# Shaping a minibinder for a YkgJ family protein

A phenylalanine sits on one of the target's helices with an aspartate beside it and more acidic residues a turn away on either side. This mix of oily and charged surface belongs to a YkgJ family cysteine cluster protein from Planktothrix, possibly a single domain of it. The structures and binding effects described here all come from computation, and none is a laboratory measurement.

Target sequence: MTTWLCIKQCGACCHLDPSERPELDQYLAPKDLQLYLSLVGEDGWCINFDSETKECKIYDQRPRFCRVESDIFQELYGIEASELNDFAIDCCQQQIEGVYGDSSPEIERFNQAVGYES

Starting minibinder, 73 residues: NKEEKEIIKEILKELYKIFYKAFLKGEYNLMEWINAYIEYKKRLKSPEAFVELLREMRKLRHKVKKEVKKELQ

Co-folded model of the target and the binder:
Amino acid sequence: MTTWLCIKQCGACCHLDPSERPELDQYLAPKDLQLYLSLVGEDGWCINFDSETKECKIYDQRPRFCRVESDIFQELYGIEASELNDFAIDCCQQQIEGVYGDSSPEIERFNQAVGYES
Amino acid sequence: NKEEKEIIKEILKELYKIFYKAFLKGEYNLMEWINAYIEYKKRLKSPEAFVELLREMRKLRHKVKKEVKKELQ
């Protein structure tokens, strides 16, 4: 049985590089898209990413597109509440693997934390 | 239901080829995968079937990555 949660010292969601996310304008309203682009640093990482802690400096004040919440995912992707857990796990797995690699400590910690056995 | 399980099998056959090609080339795009998931969800009538698809896709992705890793050794 797997249950989504956000692990400490990950930061994969802070890798915002727009080149890896075409069609953002289909999912983000103009205001949110403008905010997203303003957060992208020169290296593709969010300007609020703390590379020493590997966490967001404004975690409790994250923009809506950075939060895993039922109402947000339904609005952005049409994901129902009963689908959120598995959808979020898959998105996080793919993002963590893409940023840090398939054999990274980050993906191993995430999989263990959510109860996914690989 | 039985009809949705056949749709899932069909999707997984398509995904095997797509995953294999993408991982072999090292090309990855999360937003394209999210768009595909949304389109697959439209082919299914129940959230339970979509959850089943997500879990099967997860297993398939892991399997194909291992197969590609062996191919590149």

The phenylalanine is target F87, and the binder faces it with its second and third helices. Every mutation is in the binder, and each variant is compared with the current lead, initially the starting design.

## P47K

What does a lysine do near the beginning of helix 3?

Prediction: The variant scores below the lead. Proline rests against target E83, whereas lysine forms a salt bridge with target E80. Meanwhile, binder Y37 loses its hydrogen bonds to target D90 and Q94, which may outweigh the new charge pair.

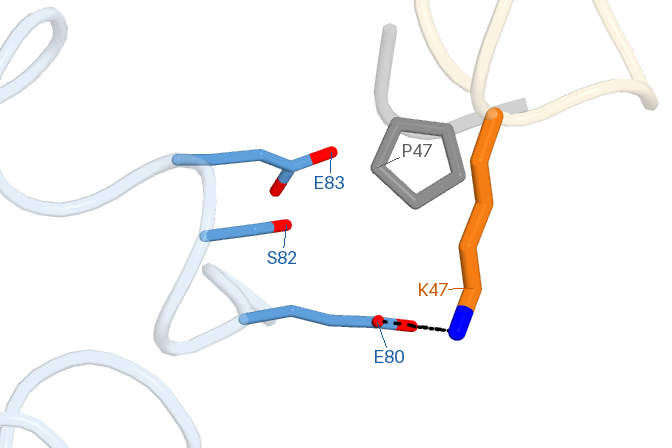
P47K near target E80, S82 and E83, with the old side chain gray, the new one orange and target residues blue. The close-ups each come from a single predicted structure, whose polar contacts are dashed; the text counts only contacts that most of the models share.

## N35D and P47S

How does an aspartate in helix 2 fare together with a serine in helix 3?

Prediction: The pair is neutral, and the lead stays. Binder N35 hydrogen-bonds to target E23 and Y27. Aspartate keeps the Y27 bond but puts a negative charge beside E23, while serine adds a hydrogen bond to target E83. These effects may cancel, or both may be small.

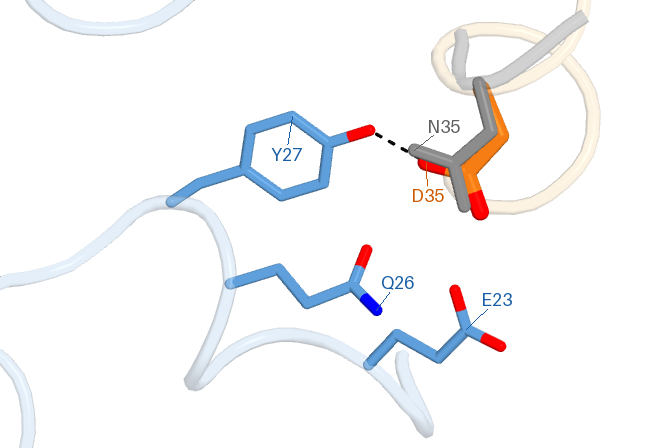
N35D beside target E23, Q26 and Y27.

## I38Q and L54D

What if hydrophobic residues in helices 2 and 3 turn polar?

Prediction: The effect is strongly negative, and no reliable binding pose emerges. In the lead, I38 lies against target Y27 and Y77, and L54 against target D86 and F87. Glutamine would cover the rings less well, and aspartate would probably repel D86, but either mutation could be responsible.

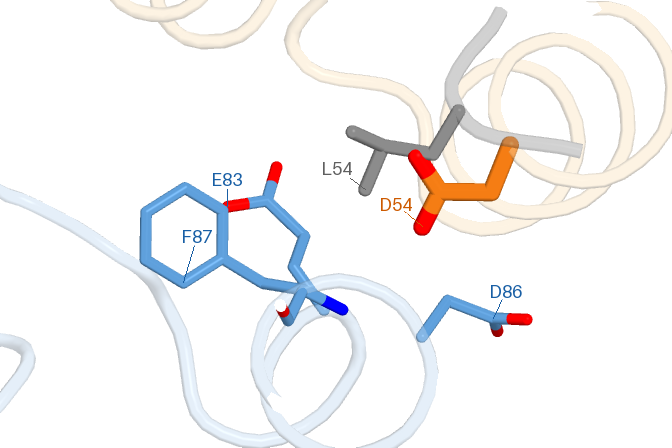
L54D near target E83, D86 and F87, with the variant superimposed on the earlier design's pose.

## P47N and F50Y

What comes of placing asparagine and tyrosine a turn apart in helix 3?

Prediction: This variant is far inferior by the score, and its placement on the target is uncertain. The lead's P47 touches target E83, and its F50 nestles against target I79, E83 and F87. With no dependable new contacts to compare, the cause remains open.

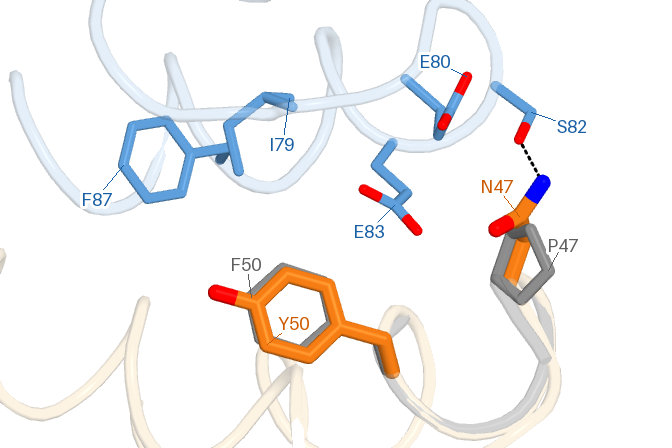
F50Y and P47N with target I79, E80, S82, E83 and F87.

## L54V

Does a shorter hydrophobic side chain matter in the middle of helix 3?

Prediction: Valine is tolerated, scoring about level with the lead, which is retained. It keeps leucine's contact with target D86 and exchanges F87 for D90. The position seems to allow some variation in nonpolar size.

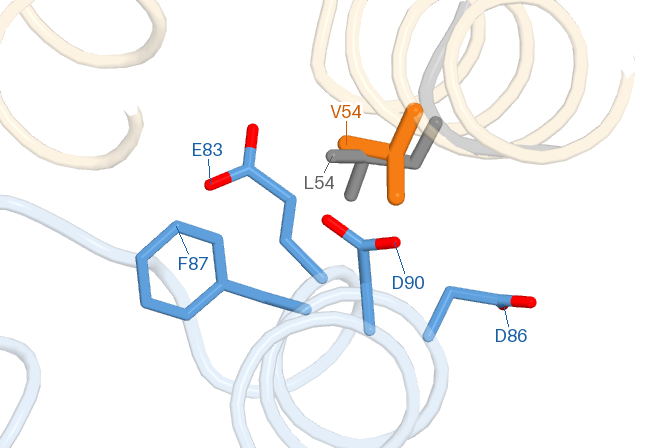
L54V with target E83, D86, F87 and D90.

## Y28F and I38L

What follows from removing a hydroxyl in the loop before helix 2 and swapping isoleucine for leucine within that helix?

Prediction: The combination is advantageous and becomes the current lead. F28 gives up tyrosine's hydrogen bonds to target Q94 and its contact with G98, but still leans on Q94. Residue 38 shifts from target Y27 and Y77 to Y77, I79 and F87, while binder Y20 and F23 gain target contacts. Leucine may fit the hydrophobic patch better, though neither mutation can be credited alone.

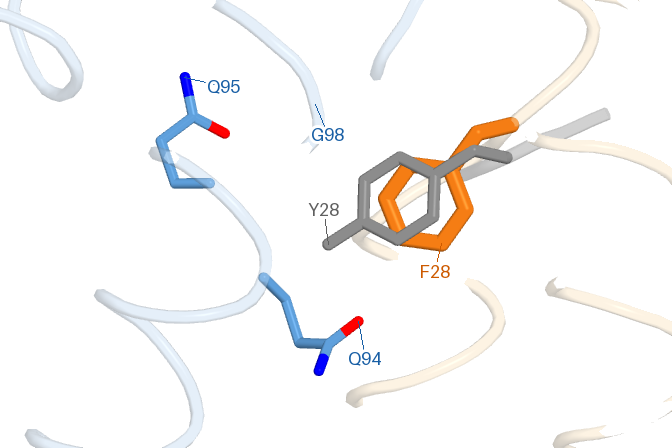
Y28F beside target Q94, Q95 and G98.

## F50Y

How does tyrosine at this helix 3 position fare on the new lead?

Prediction: It scores above the lead and is carried forward. Of phenylalanine's target partners, I79, E83 and F87, tyrosine keeps only E83. Elsewhere, binder W33 reaches target F87, L30 reaches C91 and M31 reaches P22, while the recent Y20 and F23 contacts disappear. The benefit may come from helix 2 settling differently. This casts suspicion on P47N in the earlier pairing, although the background also differs.

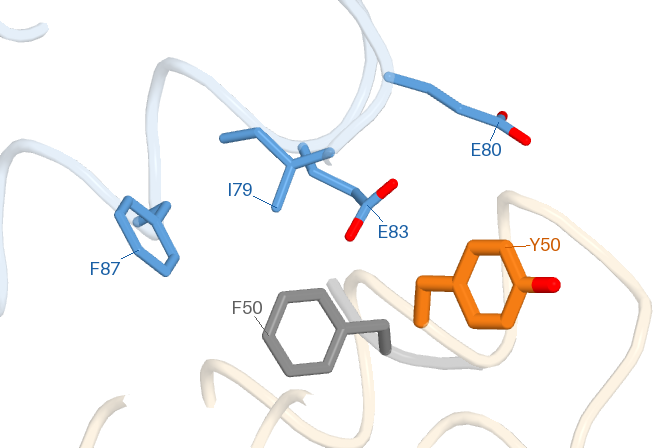
F50Y with target I79, E80, E83 and F87.

## P47S

What does serine do by itself near the start of helix 3?

Prediction: It is strongly deleterious. Proline now only grazes target E80 and S82, while serine touches and hydrogen-bonds to E83. However, binder W33 loses target F87 and D90. Proline's rigidity may help hold this lead's arrangement, a role that seems less important in the starting design, where serine is tolerated alongside N35D.

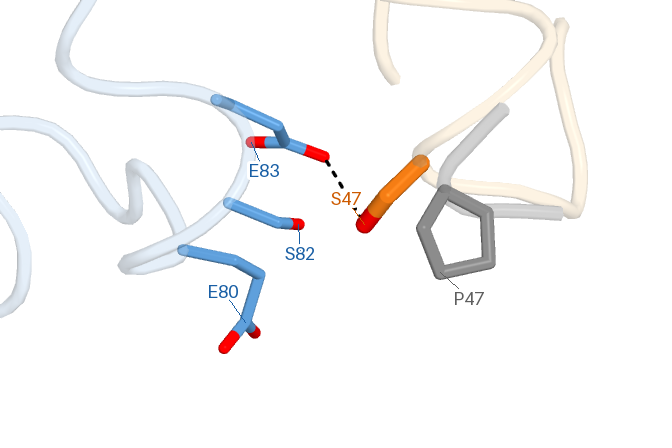
P47S near target E80, S82 and E83.

## H62Y

What happens with a larger ring farther along helix 3?

Prediction: The effect is positive, and Y62 joins the current lead. Histidine touches and hydrogen-bonds to target Y116. Tyrosine keeps the contact, spreads across target Q93 and E97, and hydrogen-bonds to E97 instead. Its longer reach and hydroxyl appear to suit this polar patch.

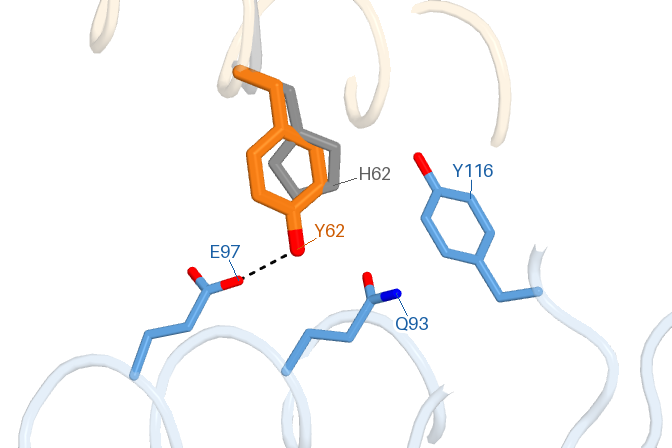
H62Y with target Q93, E97 and Y116.

## P47S with Y62 in place

How does serine at position 47 fare in this background?

Prediction: The variant falls far below the lead. Serine again replaces proline's glancing contacts with a hydrogen bond to target E83, and binder W33 again loses target F87 and D90. The local bond apparently cannot repay the disturbance along helix 2.

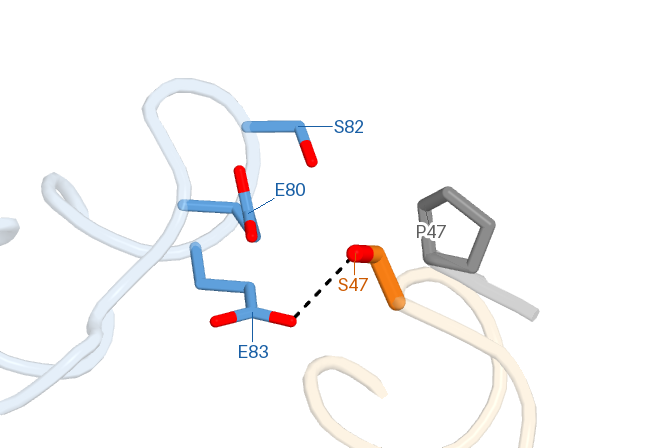
P47S alongside target E80, S82 and E83.

## F28M and W33L

What if aliphatic side chains replace aromatic ones in the loop and helix 2?

Prediction: The pair is inferior by the score. F28 only brushes target Q94, whereas M28 forms a backbone hydrogen bond with it. W33 spans target F87, D90 and Q94, but leucine reaches only Q94. The reduced coverage is a plausible cost, though this variant cannot separate the mutations.

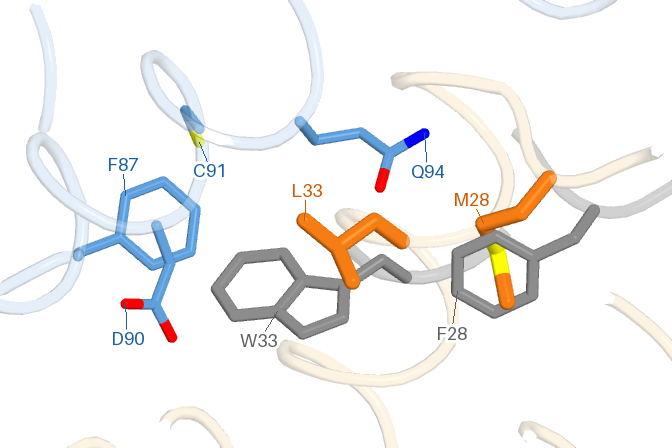
W33L and F28M with target F87, D90, C91 and Q94.

## K5E and P47S

What does a charge reversal in helix 1 do when combined with serine 47?

Prediction: Together they are very damaging. Neither lysine nor glutamate at position 5 has a lasting target contact. Serine makes its usual bond to target E83, and binder W33 loses target F87. P47S alone does similar damage, so K5E need not be involved.

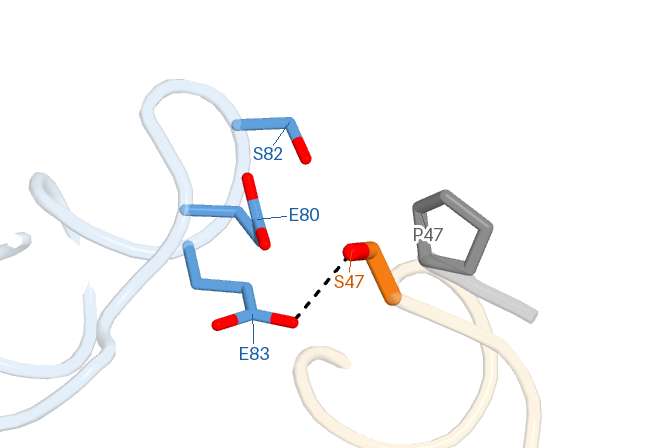
P47S with target E80, S82 and E83.

## F28M

How does the loop methionine fare alone?

Prediction: Its effect is negative. Phenylalanine's light touch on target Q94 gives way to no stable contact, and binder L30, W33 and I34 lose target C91, F87 and Y27, respectively. The ring may help position helix 2, since its direct contact explains little.

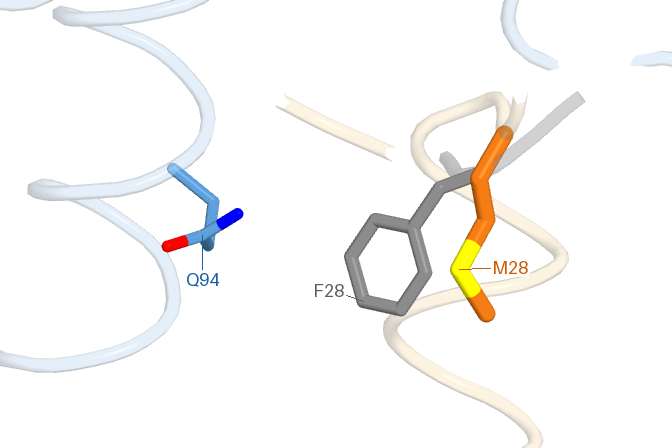
F28M near target Q94.

## P47S and R55K

What results from pairing serine 47 with an arginine-to-lysine swap in helix 3?

Prediction: The variant scores far below the lead. Lysine still touches target D86 but lacks arginine's salt bridge. Serine bonds to target E83, and binder W33 once more leaves target F87. P47S could account for the drop, so the salt bridge's value remains unresolved.

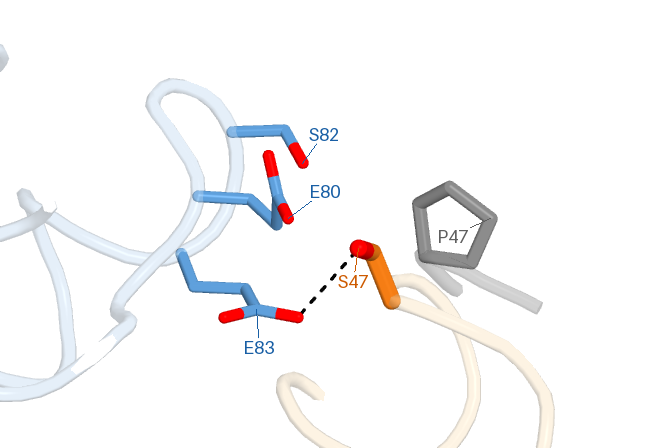
P47S close to target E80, S82 and E83.

## W33L

What does leucine alone do at this helix 2 position?

Prediction: It is highly deleterious. Leucine retains target D90 and Q94 but misses F87, and binder Y37 loses its hydrogen bond to target E83. Tryptophan's broad ring system probably spans a surface that leucine cannot. The contacts do not clearly explain why the loss is milder when F28M is also present.

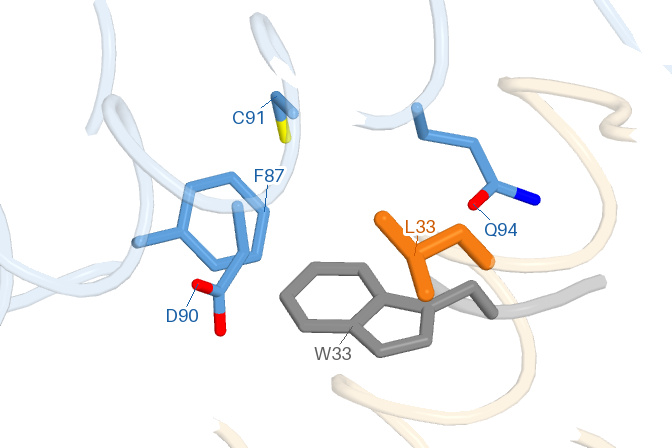
W33L with target F87, D90, C91 and Q94.

## Y62F

What happens when this helix 3 ring loses its hydroxyl?

Prediction: Phenylalanine scores below tyrosine. It still meets target Y116, but the hydrogen bond to E97 and the packing against Q93 and E97 are gone. The hydroxyl seems to secure the ring across this patch.

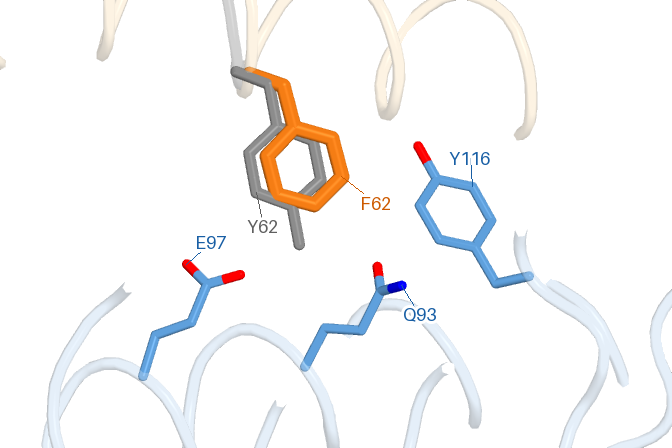
Y62F with target Q93, E97 and Y116.

## What this target wants

The best design carries Y28F, I38L, F50Y and H62Y. It is predicted to be far superior to the start, with a confidently modelled interface.

Final sequence: NKEEKEIIKEILKELYKIFYKAFLKGEFNLMEWINAYLEYKKRLKSPEAYVELLREMRKLRYKVKKEVKKELQ

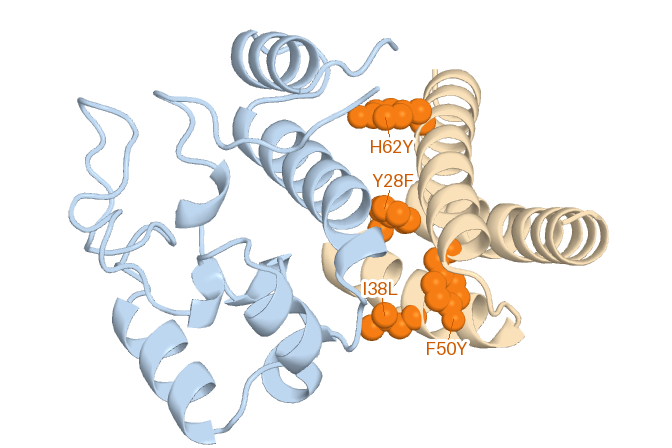
The final complex, with the target pale blue, the binder pale orange and side chains that differ from the start shown as orange spheres.

The predictions favor a hydrophobic center, with binder W33, I34, Y37, L38 and L54 covering target Y27, Y77 and F87. Position 33 prefers tryptophan to leucine, while position 54 accepts valine in the starting design. Around this center, they favor tyrosines at binder positions 50 and 62, the latter bonding to target E97, along with phenylalanine over methionine at 28 and proline at 47.

In the final model, binder K41, R55, R58, R61, K65 and K69 form salt bridges along target E83, D86, D90, E97 and D102, and binder N35 hydrogen-bonds to target E23 and Y27. The individual worth of these bonds is untested.

The predictions argue against making positions 38 and 54 polar together, and against trading proline 47 for a new salt bridge or hydrogen bond. In the later leads, variants that pull residue 33 off target F87 are consistently expected to bind less well.